# Designing a nanobody against GrpE

The target, the nucleotide exchange factor GrpE from Saccharopolyspora (possibly one domain of it): MDAPRSAAGELDQLRAERDEYLRALQRLKAEFSNYRKRMIRQQTQVVAEATEDLVRRLLPVLDALELGAQHVPDQLRPVLRQLQDTLAEEGLQRFEPIGADFDPTEQQAVADEPVVPLRPGSSRETVSSVLRPGYRLRGRLLRPALVRIRSRPRT

The starting binder, a nanobody: EVQLVESGGGLVQAGGSLRLSCAASGFTGSDPITTWYRQAPGKEREWVAAISRKGKTWYADSVKGRFTISRDNSKNTVYLQMNSLKPEDTAVYYCNVVIRVGGNLSREYWGQGTQVTVSS

Backbone model:
């Protein structure tokens, strides 16, 4: 075995170890930052799903408030309006497609007497009344509008 | 009468950018949500992005990180900045609002659409 190394050789070895620890620390910091970003994204998604579920469960309550506001409008319309505005700021849209073309992707027609067009393309189905409003939350359909439709000539 | 007018569509190469505008006129209140949809030929209408009156934004997964929705309430205009465009973004883009009119009645309005075509 050689005599003990000089102080310069020991210093070089310590610098190499420091540099190795610094590289490991930088890599660990990057990995932790990426993990944190992923966890925040996952938490945001969980909150969004819970919000959607809660709002879906509130739709019957909104229906009941709307019905009640027809009977006691002075007392209940201001409350209903404030609740609607609060939910709308979170992305809830209420829609009633009266007079629009029937759209089965967002509307559900009630089972009335069938309407049969005289020839293809000679008529269109339009919404004649809305029995229950539809709702979207942040672009996602929560509940289709329940509608009556009628067939009208194209002219 | 409420009218929505989309503009800013056109033909662009993949990787390019376009900025769509939805200008609203003829209503007396602020709508709570303005929403962009798109529809490619032969496909169902697809939701793209939404913005609330107070500026909260939401995006479909297919456009997150590439599209940015914003609004200018002084001009009653909502913008959709589309970056890093791909051929699958080719569609007619529509804006949509729902406005409360009298009591509980709501009316839904759609623009006429603006064509976006992304060539490969």
């Amino acid at each position: 075995m050689d005599a003990p190394r000089s102080a310069a050789g020991e210093l070089d070895q310590l610098r190499a170890e420091r540099d190795e620890y610094l590289r490991a620390l930088q890599r660990l910091k990057a990995e932790f930052s990426n993990y944190r970003k992923r966890m925040i994204r996952q938490q945001t998604q969980v909150v969004a799903e819970a919000t959607e579920d809660l709002v879906r469960r509130l739709l019957p309550v909104l229906d009941a408030l709307e019905l009640g506001a027809q009977h006691v409008p002075d007392q209940l319309r201001p409350v209903l309006r404030q609740l609607q505005d609060t939910l709308a700021e979170e992305g809830l849209q209420r829609f009633e497609p009266i007079g629009a073309d029937f759209d089965p992707t967002e509307q559900q027609a009630v089972a009335d007497e069938p309407v049969v067009p005289l020839r293809p393309g000679s008529s269109r189905e339009t919404v004649s009344s809305v029995l229950r409003p539809g709702y979207r939350l942040r672009g996602r359909l929560l509940r289709p509008a329940l509608v009556r439709i009628r067939s009208r000539p194209r002219t | 009468e409420v009218q929505l007018v989309e503009s800013g569509g056109g033909l662009v190469q993949a990787g390019g950018s376009l900025r769509l505008s939805c200008a609203a006129s003829g209503f007396t209140g602020s709508d709570p949500i303005t929403t962009w949809y798109r529809q490619a030929p032969g496909k169902e209408r697809e939701w793209v992005a939404a913005i609330s009156r107070k500026g909260k934004t939401w995006y479909a997964d297919s456009v997150k990180g590439r599209f940015t929705i914003s609004r200018d309430n002084s001009k009653n205009t909502v913008y959709l900045q589309m970056n890093s465009l791909k051929p699958e973004d080719t569609a007619v883009y529509y804006c949509n609002v729902v406005i409360r009119v009298g009591g509980n009645l709501s009316r839904e309005y759609w623009g006429q659409g603006t064509q976006v075509t992304v060539s490969s």

Residues are numbered sequentially along each chain, not by an antibody scheme. Every structure and outcome here was computed, and none was measured in a laboratory.

The site combined a helical stretch of the target, including Arg81, Asp85, Glu89 and Glu90, with strand residues Gln93 to Phe95 and Arg136. The binder's CDR1 lay near target Ala88 and Gly91, CDR2 met the two glutamates, and CDR3 reached both helix and strands. In the framework, binder Arg45 paired with target Asp103 and Glu106, and binder Trp47 rested on target Arg138 and Gly139. Each round mutated the current lead, the best binder so far.

## Round 1: Pro32Trp and Ser52Arg

Pro32 in CDR1 rested on target Ala88, and Ser52 in CDR2 hydrogen-bonded to target Glu89. The double mutant was predicted to bind less tightly than the starting design, which remained the lead. It could not be placed reliably, but either larger side chain may have crowded the helix.

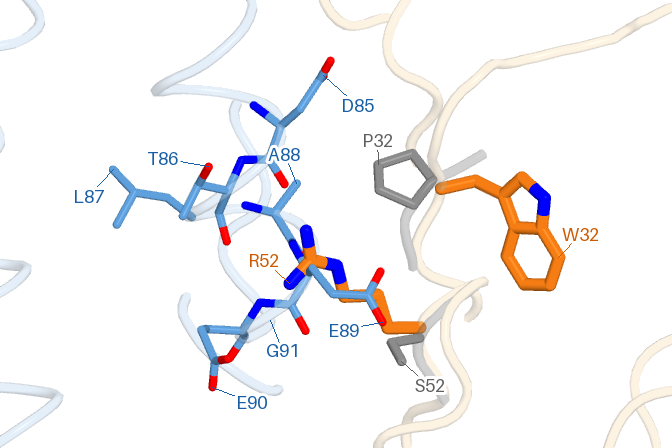
Ser52Arg and Pro32Trp, overlaid on the lead's pose near target Ala88 and Glu89, with old side chains gray, new ones orange and target residues blue. Only one of the repeated predictions is pictured each time, with dashes for its possible hydrogen bonds; the description keeps to bonds found in a majority of the models.

## Round 2: Arg100Glu, Leu105Glu and Ser106Tyr

In CDR3, Arg100 formed a salt bridge with target Asp85 while lying against the like-charged target Arg81. Leu105 grazed target Arg94 and Glu96, and Ser106 hydrogen-bonded to that arginine. Grafting on these mutations left the predicted grip about unchanged, and the lead stayed. With no dependable pose, contacts could not explain the tie.

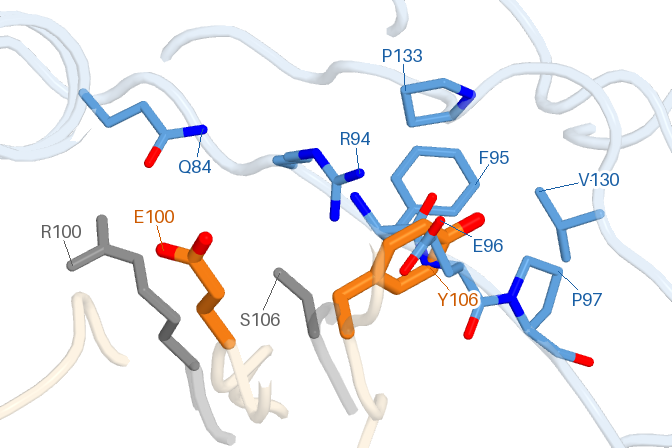
Arg100Glu and Ser106Tyr, overlaid on the lead's pose near target Gln84, Arg94 and Glu96.

## Round 3: Glu108Tyr

Glu108 in CDR3 lay against target Phe95 and formed a salt bridge with target Arg136. The complex bearing tyrosine was predicted to be looser, so glutamate stayed. The pose was uncertain, but losing the negative charge beside that arginine is a plausible cause.

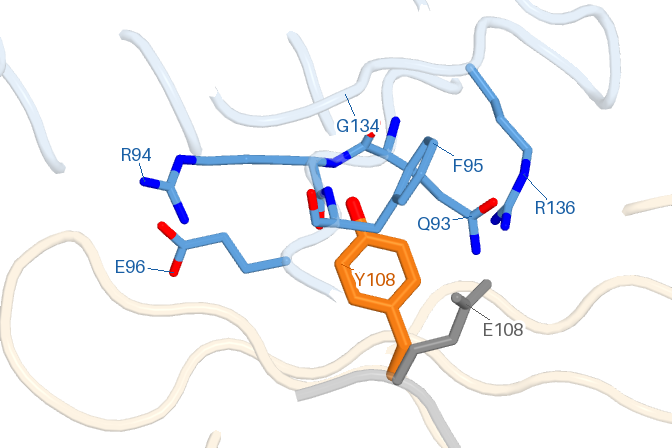
Glu108Tyr, overlaid on the lead's pose near target Phe95 and Arg136.

## Round 4: Arg53Ala and Asn96Asp

Arg53 in CDR2 only brushed target Glu89, while Asn96 in CDR3 hydrogen-bonded to target Gln93. This variant was expected to bind less tightly and was dropped. Its placement was unresolved. Aspartate lacks asparagine's hydrogen-bond donor, and alanine removes a positive charge near an acidic helix, so either could have mattered.

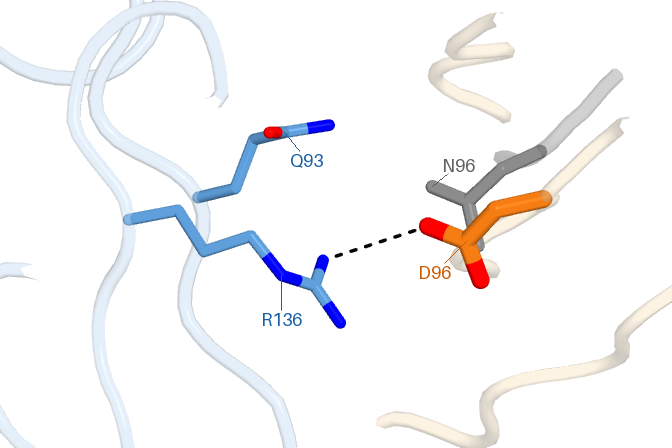
Asn96Asp with target Gln93 and Arg136.

## Round 5: Ile33Asn, Asn104His and Glu108Gln

Ile33 in CDR1 covered target Gly91 and Gln93. In CDR3, Asn104 touched target Leu80 and made a backbone hydrogen bond with target Arg94, while Glu108 paired with target Arg136. Adding the three mutations loosened the modelled grip, and none was kept. No trustworthy pose emerged. As in round 3, position 108 lost its charge, though the other changes may have contributed.

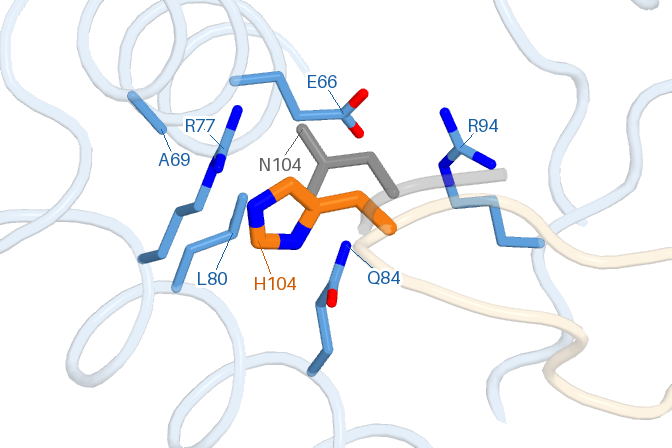
Asn104His with target Leu80, Gln84 and Arg94.

## Round 6: Trp58Phe and Asn104Gly

Trp58 in CDR2 lay across target Glu90, Gly91 and Arg138, and Asn104 sat against target Leu80. The complex was predicted to be looser, and the lead stood. The new contacts were unclear. Glycine may have made CDR3 too flexible, but its effect could not be separated from that of the smaller ring.

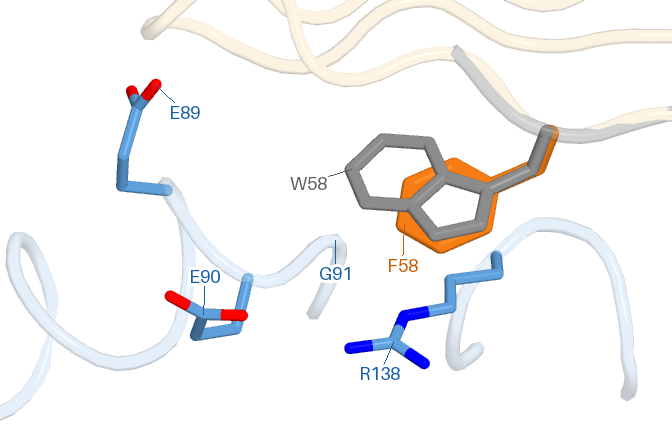
Trp58Phe, overlaid on the lead's pose near target Glu90, Gly91 and Arg138.

## Round 7: Pro32Val and Ser52Tyr

These mutations replaced the proline on target Ala88 and the serine bonded to target Glu89. The variant was computed to bind less tightly and was discarded. Its pose was doubtful, but a bulky residue at 52 was a feature shared with round 1, suggesting limited room there.

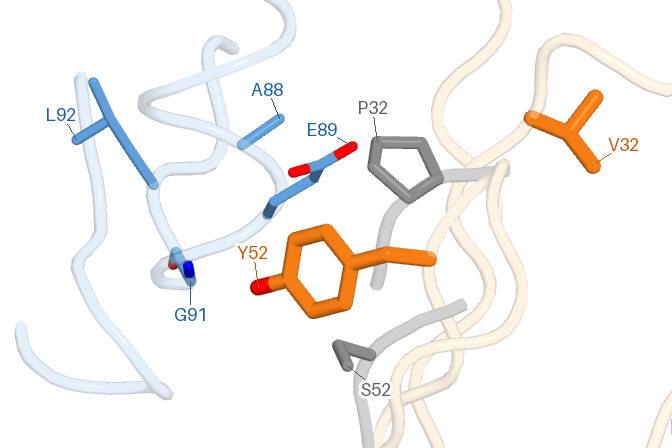
Ser52Tyr and Pro32Val with target Ala88, Glu89 and Gly91.

## Round 8: Thr35Ile

Thr35 in CDR1 made only glancing contact with target Gln93. Introducing isoleucine weakened the predicted grip, so threonine remained. Although the variant had no reliable placement, a small hydroxyl-bearing residue probably suits the neighboring amide better than a larger hydrocarbon does.

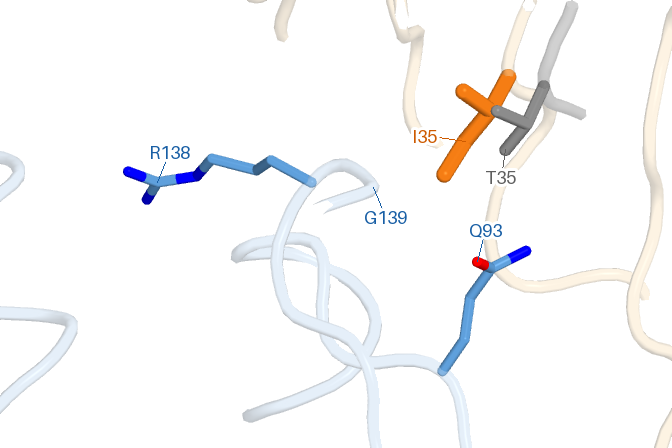
Thr35Ile with target Gln93, Arg138 and Gly139.

## Round 9: Asn96Trp

Asn96 supplied a hydrogen bond to target Gln93. The complex with tryptophan was expected to be looser, and the lead was retained. The geometry was unsettled, but the large indole probably could not reproduce the compact amide's bond.

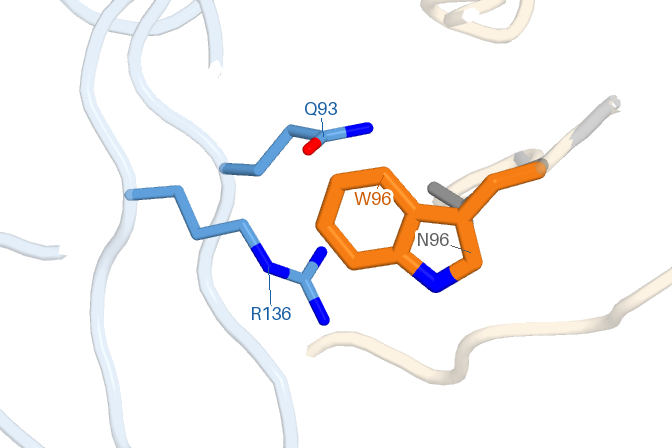
Asn96Trp, overlaid on the lead's pose near target Gln93 and Arg136.

## Round 10: Arg53Ser

Arg53 sat at the fringe of target Glu89. The serine variant was predicted to bind less tightly and was set aside, with no firm pose. So faint a contact hardly explains the result, though attraction to the acidic helix may have been lost, as in round 4.

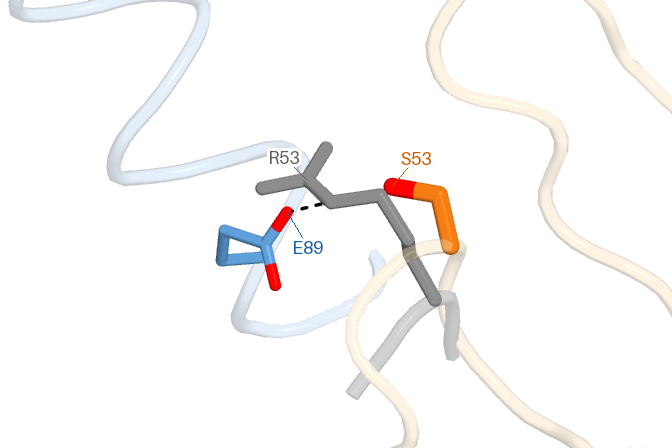
Arg53Ser with target Glu89.

## Round 11: Ser52Leu, Arg100Lys and Ser106Tyr

Ser52 bonded to target Glu89, Arg100 to target Asp85, and Ser106 to target Arg94. Grafting on this set loosened the predicted grip, leaving the lead in place. The binder could not be positioned with confidence. Since Ser106Tyr had appeared in the round 2 tie, leucine at 52, larger and without a hydroxyl, is a tentative suspect.

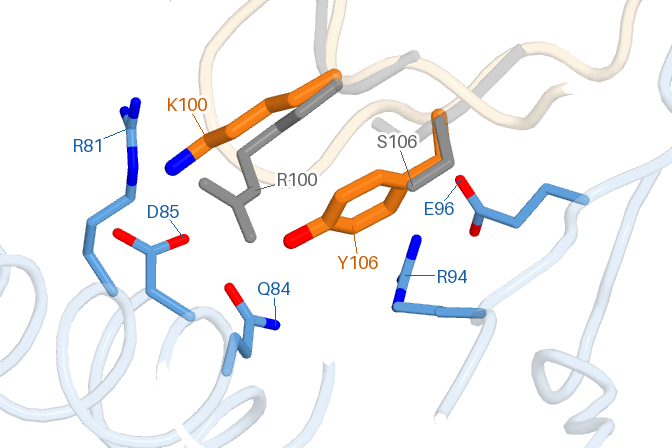
Ser106Tyr and Arg100Lys, overlaid on the lead's pose near target Arg81, Asp85 and Arg94.

## Round 12: Arg100Leu and Leu105Tyr

Arg100 lay between target Arg81 and Asp85, and Leu105 skimmed target Arg94 and Glu96. The modelled complex was looser, and neither mutation was kept. Its contacts were indeterminate. Leucine may suit this charged patch poorly, although round 2 suggested that the salt bridge itself was not indispensable.

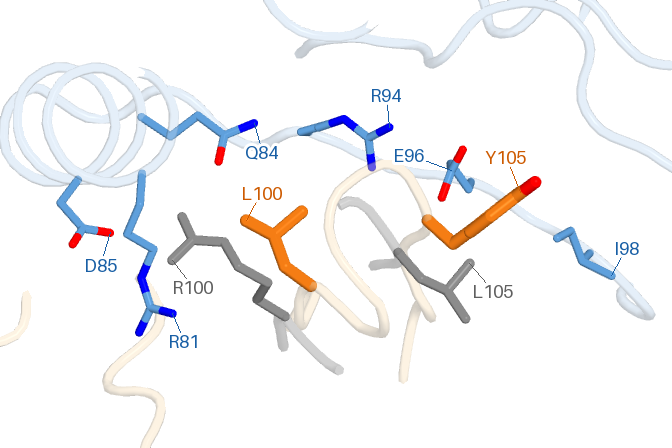
Arg100Leu and Leu105Tyr, overlaid on the lead's pose near target Asp85, Arg94 and Glu96.

## Round 13: Thr35Val, Arg100Tyr and Ser106Leu

Thr35 bordered target Gln93, Arg100 paired with target Asp85, and Ser106 bonded to target Arg94. The triple mutant was expected to bind less tightly and was not adopted. Without a credible pose, one can only infer that more hydrophobic side chains fitted this polar surface poorly.

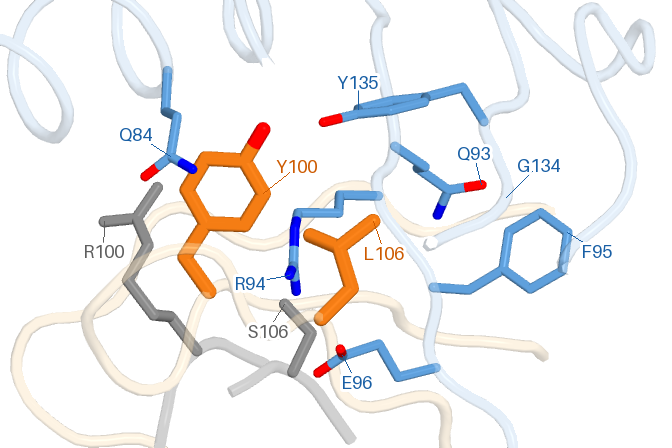
Arg100Tyr and Ser106Leu, overlaid on the lead's pose near target Gln84, Gln93 and Arg94.

## Round 14: Ser52Thr

Ser52 both touched and hydrogen-bonded to target Glu89. Installing threonine greatly improved the predicted grip, and this variant became the current lead. Both interactions persisted, so no new contact at this position explains the gain. Threonine's extra methyl group may have steadied the hydroxyl or filled a small gap, without the bulk of arginine, tyrosine or leucine.

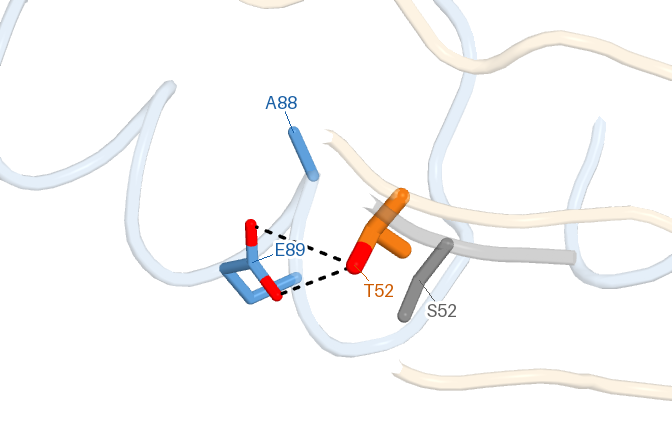
Ser52Thr with target Ala88 and Glu89.

## Round 15: Trp58Phe and Val98Asn

In the current lead, Trp58 rested on target Glu90 and Arg138, and Val98 in CDR3 on target Gln93. The complex bearing both mutations was predicted to be tighter, and it became the lead.

Phe58 kept those contacts and also reached target Gly91. Asn98 still touched target Gln93, now hydrogen-bonding to it and to the backbone of target Arg94. Binder Tyr37 gained a bond to target Gln93, and binder Glu108 settled against target Phe95. Binder Ser106 switched to a backbone bond with target Arg94, while binder Asn104 lost its bond there and binder Ile33 left target Ala88.

An amide plausibly suits this strand by offering hydrogen bonds that valine's side chain cannot. Neither mutation was tested alone, however, and Trp58Phe had fared differently with another partner and lead in round 6.

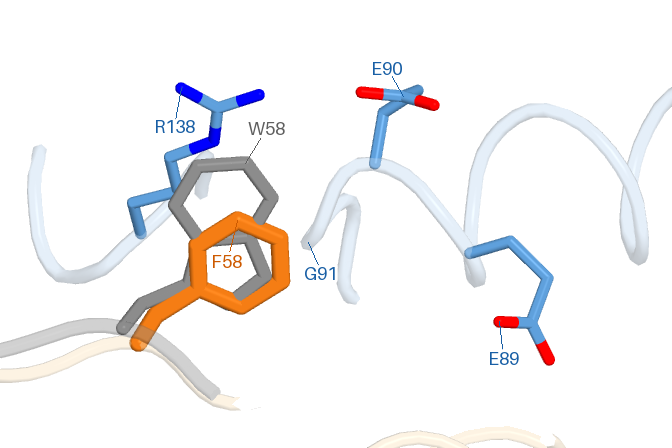
Trp58Phe with target Glu90, Gly91 and Arg138.

## Round 16: Pro32Leu, Gly103Asp and Ser106Thr

Pro32 now only grazed target Asp85 and Ala88. Gly103 in CDR3 had no lasting contact, and Ser106 made a backbone hydrogen bond with target Arg94. This variant was predicted to bind more tightly and replaced the lead.

Leu32 packed against target Ala88, and binder Asp103 lay against target Arg77, forming salt bridges with it and target Arg81. Thr106 retained the backbone bond and added packing on target Arg94, while binder Asn98 lost its bond to target Gln93. Charge pairing and closer packing may both have helped, but their shares are unknown.

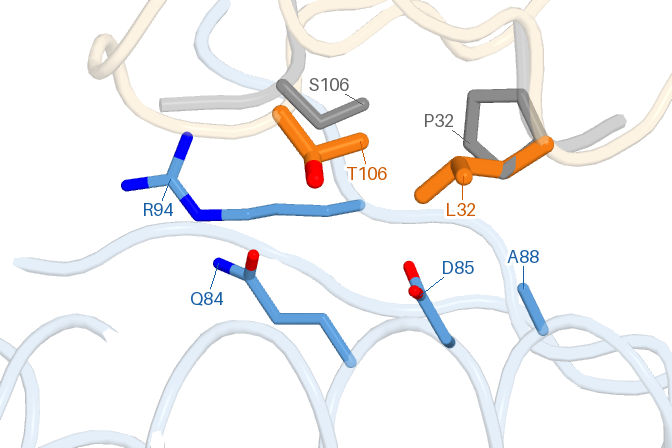
Pro32Leu and Ser106Thr with target Asp85, Ala88 and Arg94.

## The resulting design

The best design overall came from round 16: EVQLVESGGGLVQAGGSLRLSCAASGFTGSDLITTWYRQAPGKEREWVAAITRKGKTFYADSVKGRFTISRDNSKNTVYLQMNSLKPEDTAVYYCNVNIRVGDNLTREYWGQGTQVTVSS

It carried Pro32Leu, Ser52Thr, Trp58Phe, Val98Asn, Gly103Asp and Ser106Thr. Its interface was modelled with confidence, and its predicted binding was far better than the starting design's.

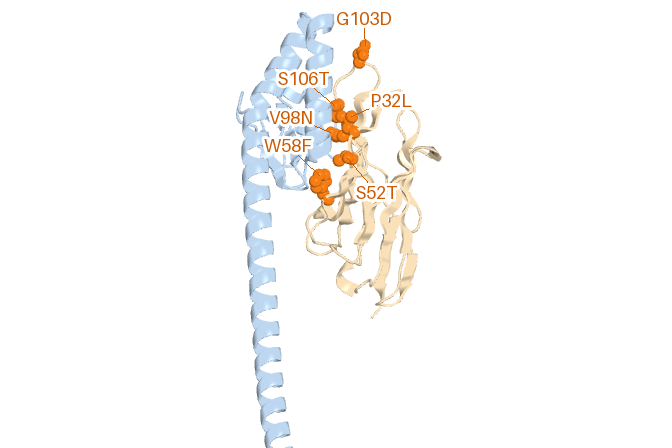
The final complex, with the target pale blue, the binder pale orange and side chains differing from the start as orange spheres.

## What this target wants from a binder

Against the helix, the predictions favor a small hydroxyl-bearing residue at binder position 52, facing target Glu89. Ser52Thr was the only improvement isolated to one mutation. Less directly, they favor leucine at 32 on target Ala88, an aromatic ring at 58 over target Glu90 and Gly91, and aspartate at 103 between target Arg77 and Arg81. Binder Arg53 and Arg100 both paired with target Asp85 in the final model, and binder Lys56 with target Glu90.

Along the strands, the predictions favor polar partners: binder Thr35, Tyr37 and Asn96 around target Gln93, binder Asn98 and Thr106 along target Arg94, and binder Glu108 opposite target Arg136.

They disfavor bulky residues at binder positions 52 and 96, hydrophobic ones at 35, and loss of the charges at 53 and 108. These warnings are less certain, since those variants lacked reliable poses and several combined mutations.